# Substitutions in an antibody Fv against a ubiquitin-like domain

Target, a ubiquitin-like domain-containing protein from the BOP clade of grasses: MEVTFERTKQQAFTLEIWYFSTVRQVKELVMQKTDIPVESQRLFLRGKELVDDDKGVQDYSVVEGSRILVVRRRPPAARRAET

Starting Fv: VH: EVQLVESGGGLIQPGGSLRLSCVVSGFTIEFKIMSWIRQAPGKGLEWVSVISGNGNTYYADSVKGRFTISRDSSQNTLYLQMNSLRAEDTAVYYCARDRNYFDAWGQGTLVTVSS VL: DIQMTQSPSPLSASVGDRVTITCQASQDVHHVLNWYQQKPGKAPKLLIHDATSLEAGVPSRFSGSGSGTDFTFTISSLQPEDIATYYCQQSAGLPFTFGGGTKVEIK

A model of the two together, with the target as the first chain:
Amino acid sequence: MEVTFERTKQQAFTLEIWYFSTVRQVKELVMQKTDIPVESQRLFLRGKELVDDDKGVQDYSVVEGSRILVVRRRPPAARRAET
Amino acid sequence: EVQLVESGGGLIQPGGSLRLSCVVSGFTIEFKIMSWIRQAPGKGLEWVSVISGNGNTYYADSVKGRFTISRDSSQNTLYLQMNSLRAEDTAVYYCARDRNYFDAWGQGTLVTVSS
Amino acid sequence: DIQMTQSPSPLSASVGDRVTITCQASQDVHHVLNWYQQKPGKAPKLLIHDATSLEAGVPSRFSGSGSGTDFTFTISSLQPEDIATYYCQQSAGLPFTFGGGTKVEIK
């Protein structure tokens, strides 16, 4: 199924998603496209976060044409303070 | 306009082999999910096989080990290789675009397995 | 395997009648249930996907409802061109399975 991924101030992109994918597997595809590490990704469908990486995307009602917001976790504050 | 055109059906004896083709126009099948569905004469619909966007294949138990789904992206064509055919494989075979629902279908090709 | 039980079959109704077809899944399929129309000698046609979503170009007299295991397909006012067999189908798990079909006939 074709799913669109949006990022703030970035061009949206579309990926073909296997409908039985887990959230982790989708995050792996997003990492291949964006270079955002899986652990740094937060995915939202209509404001609801896909919080369980081992759950299927169907359990979150991801369907053909779904639009998912990709948010990158902030870097640890200690790392930014060193600069 | 999306079109799917199946071919390769016909009359075959039990134990024989056929390869079905589904030529697609209006979209590119590369990295797309595609399915085969069949319907025995006067009967309901039965899902047969799916190929995922990354090329993983899945089969109904009734055809597993005998049928192979594949695609040639350069020809925009989906295939179903059917080996060791049985009388119960007699059906109209449809290819379909698979979006977790079948939103585009071909008109089907008839496979008759009879001695 | 997820079994899909469809009723009634067959169904006879008059033009203008409200027609209701039910589909029952043997396991929870959430919203991942689709409805198809098939006319004699033709390929099936998708009418409704994901329980309630009307496919583009499908007349608004067709609708779907339900979730989980119990689903309903409705034709609000039966037309002569709606003579067909209707199938439900789940996509929540492999193998994908269809209901047995409901043949709708005009009295």

The site centred on the target's aromatic loop residues Trp18, Tyr19 and Phe20, with Gln58 in a helix and Val63 and Glu64 in another loop. In the starting model, VH CDR-H1 and CDR-H2 packed against Trp18, CDR-H3 reached Tyr19 and Glu64, and VL CDR-L3 met Tyr19, Phe20 and Gln58.

No experimental data stand behind these structures or binding outcomes; all are predictions. Numbering is sequential along each chain. Antibody residues are marked VH or VL, and unmarked residues belong to the target.

## Design 1

VH Arg99→Lys, applied to the starting Fv, yielded a tighter predicted binder. Both side chains packed against Glu64 from CDR-H3 and formed a salt bridge with it. Lysine's smaller charged group may have fitted better, although the unchanged contacts did not explain the gain. The substitution was carried forward.

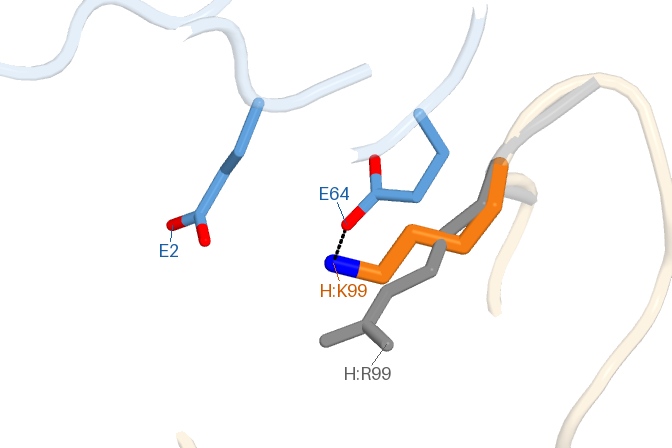
VH Arg99→Lys near Glu2 and Glu64, with the old side chain gray, the new one orange and target residues blue. Here and below, any dashes link polar atoms that lie close in one sampled model; a bond that most other predictions lack is treated as absent in the text.

## Design 2

When VH Ser52→Glu was introduced, the predicted complex was much weaker than the best design so far. The small CDR-H2 serine had rested against Trp18, and the variant could not be placed reliably on the target. A longer, charged side chain may have been awkward beside the indole ring in this particular Fv. Design 1 stayed ahead.

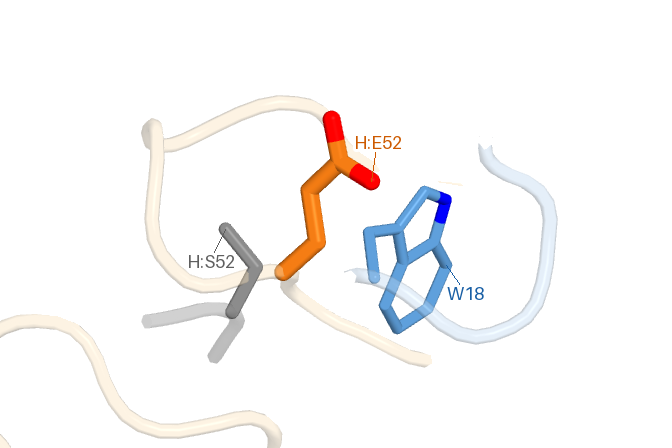
VH Ser52→Glu beside Trp18.

## Design 3

Predicted engagement of the target by the VH Phe31→Lys/VH Asn100→Met variant waned sharply, and its position became uncertain. VH Phe31 in CDR-H1 had only grazed Glu16, whereas VH Asn100 in CDR-H3 had packed against Tyr19. Exchanging that compact amide for a longer, nonpolar chain was a plausible cause, but the two effects could not be separated. Neither substitution was kept.

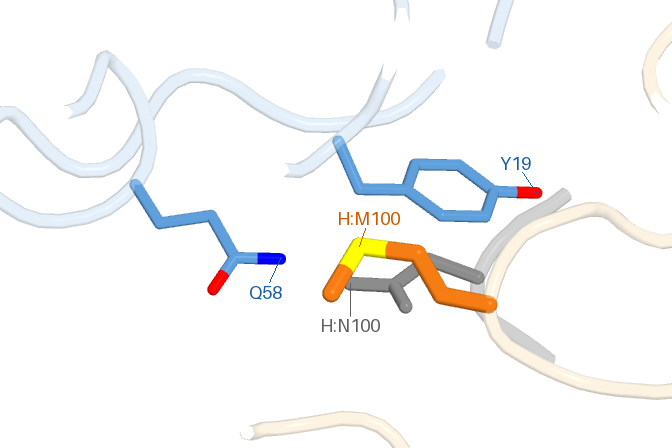
VH Asn100→Met with Tyr19 and Gln58.

## Design 4

VH Asp98→Gln/VL Phe96→Trp yielded a far looser predicted binder, with no dependable binding geometry. VH Asp98 in CDR-H3 had packed against Tyr19 and hydrogen-bonded to it, while VL Phe96 in CDR-L3 had lain against Tyr19 and Phe20. Both replacements were larger, and one removed a charge, so either could have disturbed the fit around the tyrosine. The pair was dropped.

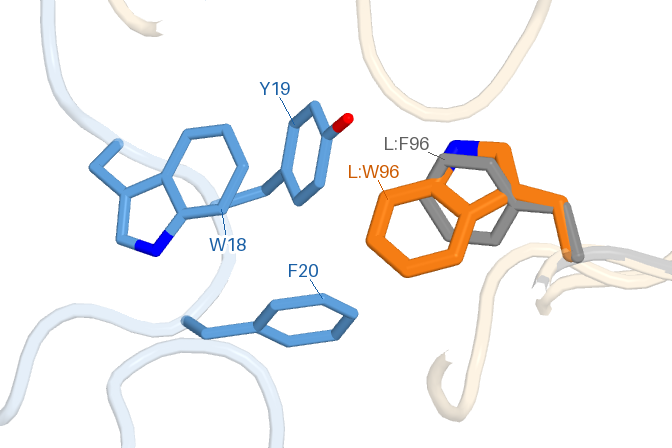
VL Phe96→Trp overlaid on the earlier design's pose, with Trp18, Tyr19 and Phe20.

## Design 5

With VL His30→Asn/VL Asp50→Asn introduced, the modelled complex was tighter. VL residue 30 in CDR-L1 had no persistent target contact before or after, and VL residue 50 in CDR-L2 only brushed Val63 in both forms. The new contact appeared elsewhere, as a hydrogen bond from VH Asn100 to Gln58.

The benefit therefore seemed indirect. Removing a negative charge near the segment bearing Glu64 may have helped, but neither substitution was tested alone. This became the best design so far.

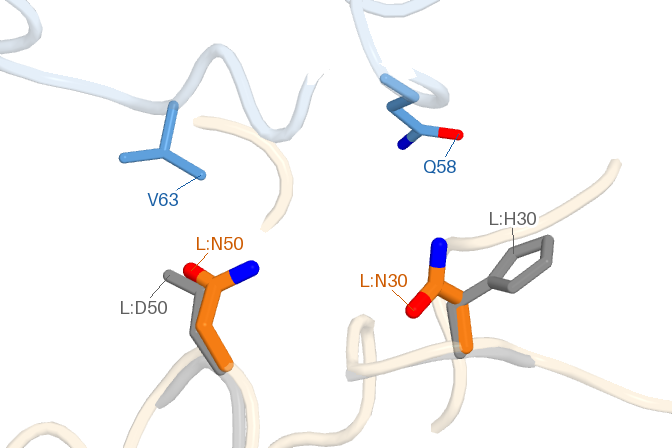
VL Asp50→Asn/VL His30→Asn with Gln58 and Val63.

## Design 6

Engagement by the VH Lys99→Asn variant was predicted to fall steeply. The lysine had packed against Glu64 and paired with its charge; with asparagine, no clear docking arrangement emerged. Since arginine had also made that salt bridge, the position appeared to need a long, positive side chain, which a short neutral amide could not imitate. VH Lys99 was retained.

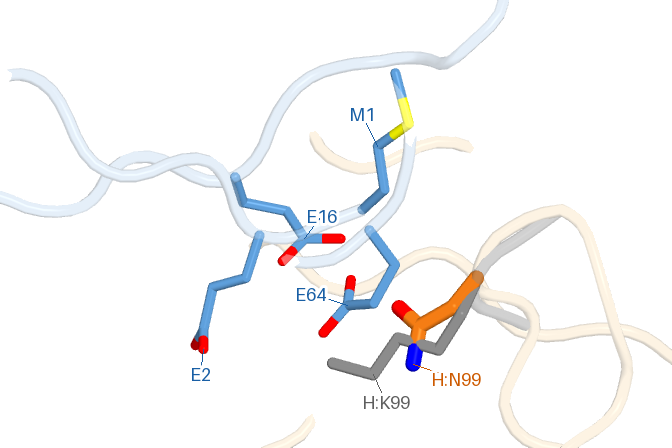
VH Lys99→Asn superposed on the earlier design's pose, with Met1, Glu2, Glu16 and Glu64.

## Design 7

VH Val50→Glu, applied to design 5, yielded a much looser binder in the prediction. The CDR-H2 valine had offered Trp18 a compact hydrophobic surface, and the variant's placement was unreliable. Glutamate there would probably have been partly buried, losing hydration without gaining a positive partner. The valine stayed.

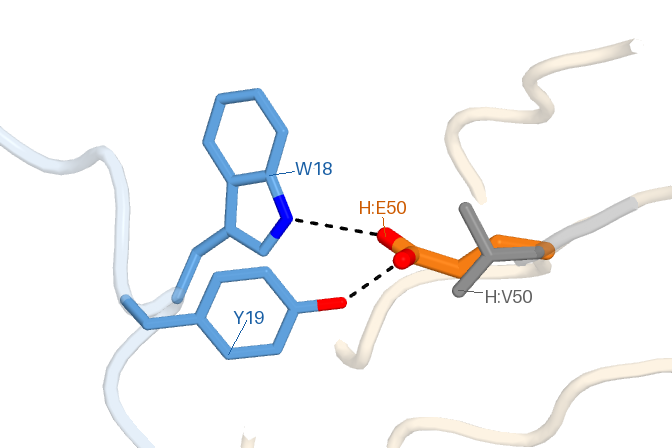
VH Val50→Glu with Trp18 and Tyr19.

## Design 8

When VH Asp98→Asn/VH Asn100→Ile was introduced, the computed complex was far weaker and its geometry doubtful. Both original CDR-H3 residues had packed against Tyr19, with VH Asp98 hydrogen-bonding to that ring and VH Asn100 to Gln58. Asparagine is generally a weaker acceptor than aspartate, and isoleucine's side chain cannot hydrogen-bond at all. Either loss could have mattered, and both substitutions were discarded.

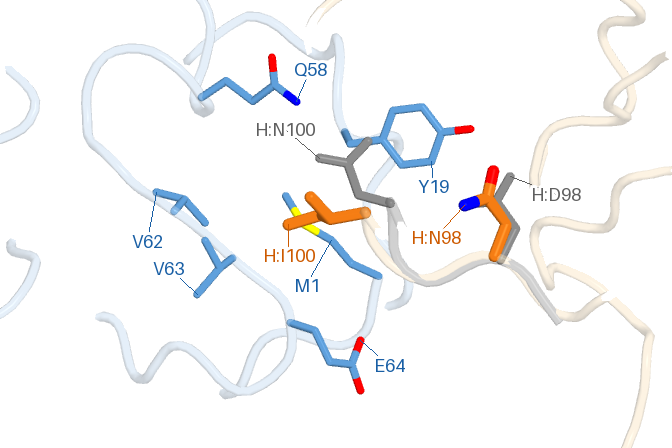
VH Asn100→Ile/VH Asp98→Asn laid onto the earlier design's pose, with target residues including Tyr19, Gln58 and Glu64.

## Design 9

Predicted engagement by the VH Lys99→Arg/VL Ala92→Ser variant persisted essentially unchanged. Arginine preserved the packing and salt bridge with Glu64, and the CDR-L3 serine, like alanine, just skimmed Phe20 and Gln58. Lysine's advantage in design 1 may have been offset by the serine or may have faded in this background. Design 5 remained the best design so far.

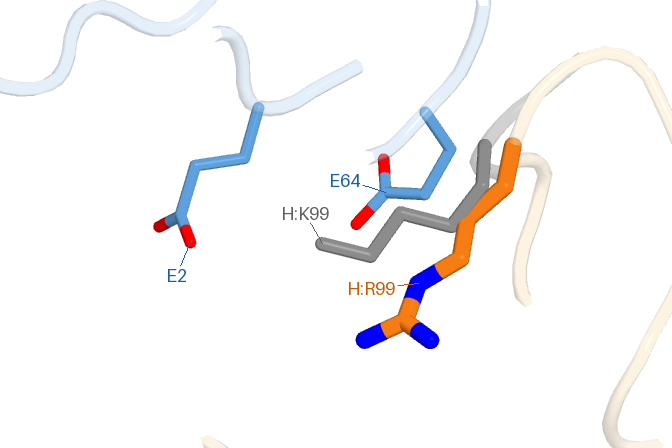
VH Lys99→Arg with Glu2 and Glu64.

## Design 10

VL Ala92→Pro/VL Gly93→Thr yielded a binder predicted to be far looser, with an unresolved position on the target. These CDR-L3 residues had made only glancing contacts, both with Phe20 and the alanine also with Gln58. Proline and threonine restrict the backbone, however, and may have displaced the neighbouring VL Ser91 and VL Leu94, which held Gln58 and Phe20 respectively. The pair was not kept.

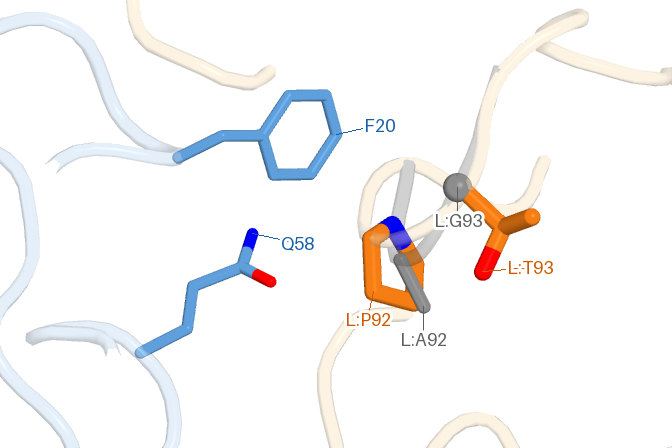
VL Ala92→Pro/VL Gly93→Thr overlaid on the earlier design's pose, with Phe20 and Gln58.

## Design 11

When VH Ser52→Glu/VL Ser91→Gly was introduced, the predicted complex was tighter. The glutamate packed against Trp18 as serine had. The CDR-L3 glycine kept the hydrogen bond to Gln58, which came from the backbone and needed no side chain.

The same glutamate had fared very badly in design 2, so its effect evidently depended on context. VL Gly91, the two VL asparagines acquired since, or their combination may have let the Fv accommodate it; the contacts did not show how. Both substitutions were carried forward.

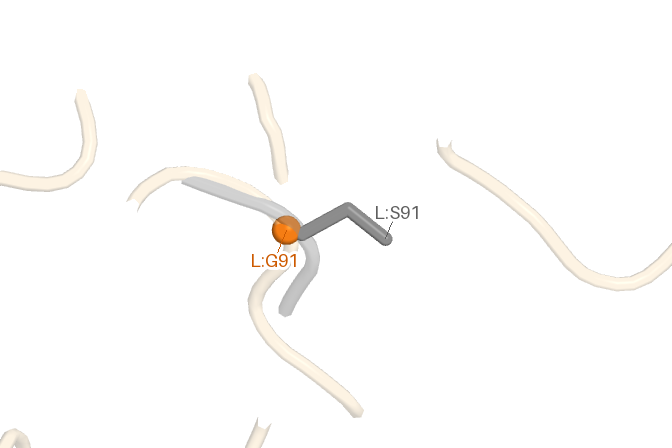
VL Ser91→Gly, with no target residue close enough to be drawn.

## Design 12

Modelled engagement by the VH Asn100→Ile/VL Gly91→Phe variant dropped heavily, leaving no trustworthy arrangement of the complex. Both original residues had hydrogen-bonded to Gln58, and VH Asn100 had also packed against Tyr19. Isoleucine removed the amide, while a phenyl ring may have crowded a spot that had accepted serine and glycine. Design 11 remained the best design so far.

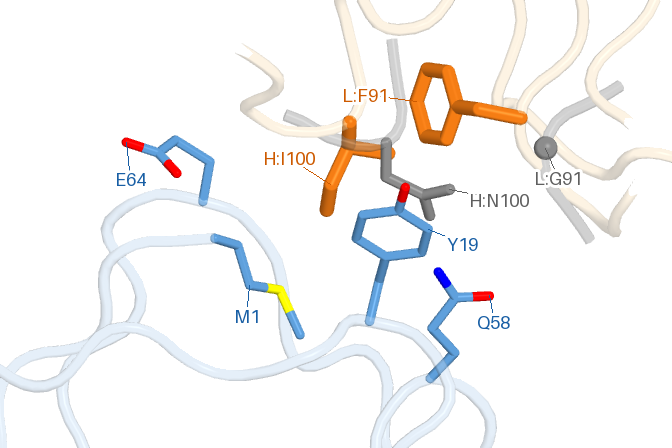
VH Asn100→Ile/VL Gly91→Phe with Met1, Tyr19, Gln58 and Glu64.

## Design 13

VH Tyr58→Ile/VL Gly93→Pro yielded a much looser predicted binder that could not be docked with certainty. The CDR-H2 tyrosine had packed against Trp18, and the glycine had lightly touched Phe20. Losing a broad aromatic face, stiffening CDR-L3, or both could have been responsible. Neither substitution was retained.

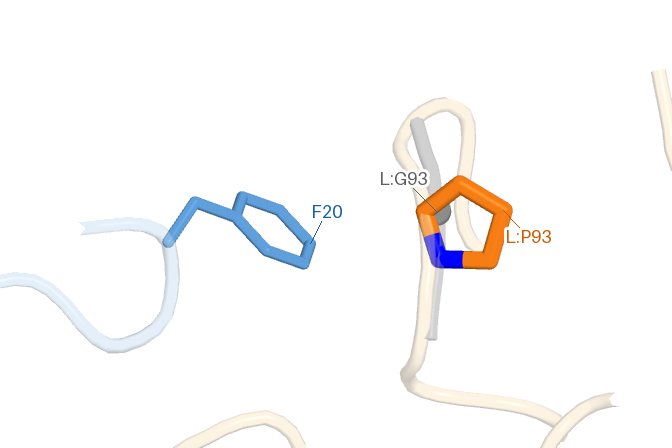
VL Gly93→Pro superposed on the earlier design's pose, beside Phe20.

## Design 14

With VH Tyr58→Asp/VH Asp98→Asn introduced, the complex was predicted to be far weaker, and its orientation was unclear. A short acid replaced the ring that had lain against Trp18, and a neutral amide replaced the carboxylate hydrogen-bonded to Tyr19. Two neighbouring target aromatics thus probably lost suitable partners at once. The pair was set aside.

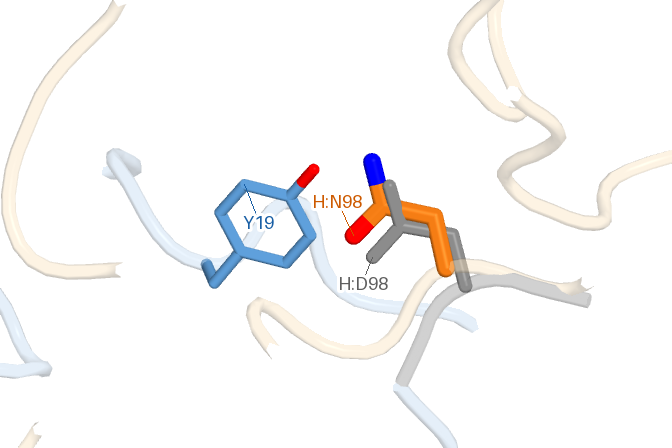
VH Asp98→Asn laid onto the earlier design's pose, beside Tyr19.

## Design 15

Predicted engagement by the VH Ile33→Met variant waned greatly. The CDR-H1 methionine kept isoleucine's contacts with Trp18 and Tyr19 and also reached Met1. VH Lys32 exchanged its packing against Glu16 for salt bridges with Glu2 and Glu16, and VL Leu94 gained contact with Trp18. However, VH Val50 lost Trp18, and VL Val32 lost its packing against Gln58.

The longer, more flexible side chain apparently shifted the interface, and the added contacts did not compensate for the poorer fit. VH Ile33 was kept.

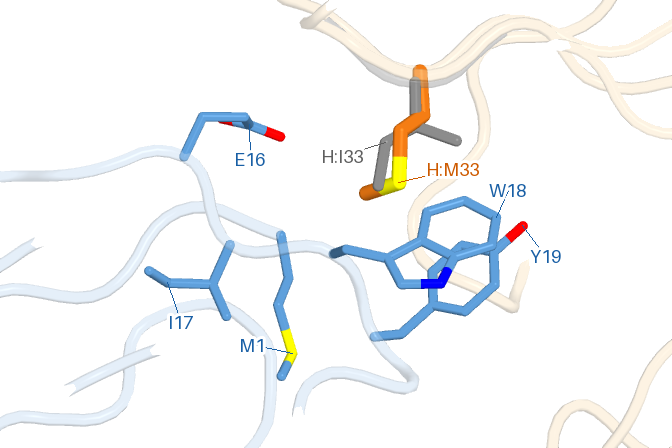
VH Ile33→Met with Met1, Glu16, Ile17, Trp18 and Tyr19.

## Design 16

VL Asn50→Thr/VL Gly91→Arg yielded a far looser computed binder, without a credible placement on the target. The asparagine had made only marginal contact with Val63, while the glycine's backbone had bonded to Gln58. As in design 12, bulk at VL position 91 was a likely problem, though the threonine could also have contributed. Neither was adopted.

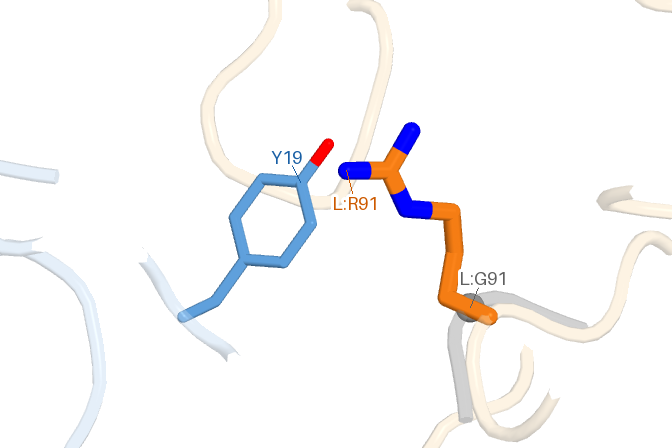
VL Gly91→Arg overlaid on the earlier design's pose, with Tyr19.

## The final design and what the target wants

Design 11 was the best overall, combining VH Ser52→Glu/VH Arg99→Lys with VL His30→Asn/VL Asp50→Asn/VL Ser91→Gly. It was predicted to bind far better than the starting Fv, and its interface was modelled with confidence.

Final Fv: VH: EVQLVESGGGLIQPGGSLRLSCVVSGFTIEFKIMSWIRQAPGKGLEWVSVIEGNGNTYYADSVKGRFTISRDSSQNTLYLQMNSLRAEDTAVYYCARDKNYFDAWGQGTLVTVSS VL: DIQMTQSPSPLSASVGDRVTITCQASQDVNHVLNWYQQKPGKAPKLLIHNATSLEAGVPSRFSGSGSGTDFTFTISSLQPEDIATYYCQQGAGLPFTFGGGTKVEIK

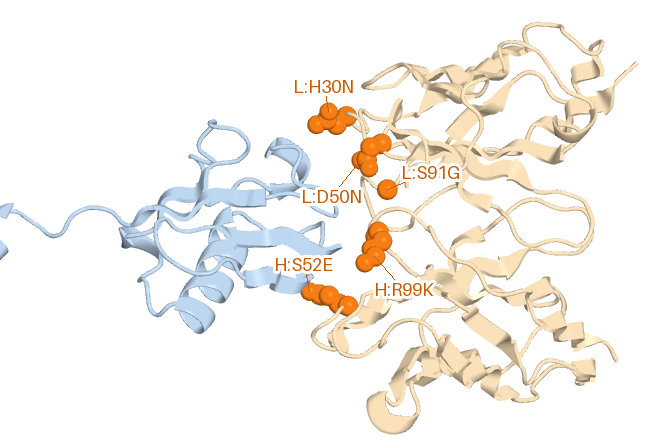
The whole final complex, with the target pale blue, the Fv pale orange and side chains differing from the start as orange spheres.

The predictions favored close packing around the target's aromatic loop: branched hydrophobic VH Ile33 and VH Val50 and aromatic VH Tyr58 against Trp18, and VL Leu94 and VL Phe96 against Phe20. Tyr19 was served by VH Ile33, VL Phe96 and the hydrogen-bonding carboxylate of VH Asp98. Glu64 called for lysine or arginine at VH 99, with VH Tyr101 alongside. Gln58 suited the amide of VH Asn100 and the backbone of a small residue at VL 91. Asparagines at VL 30 and VL 50 were favored as a pair, and glutamate at VH 52 only alongside the three VL substitutions.

The clearest things to avoid, by these predictions, were an acid at VH 50, methionine at VH 33 and a short neutral residue at VH 99. On evidence from paired substitutions only, the models also disfavored replacing VH Tyr58 or VH Asp98, making VH 100 hydrophobic, adding bulk at VL 91 or VL 96, and restricting the backbone at VL 92 and VL 93.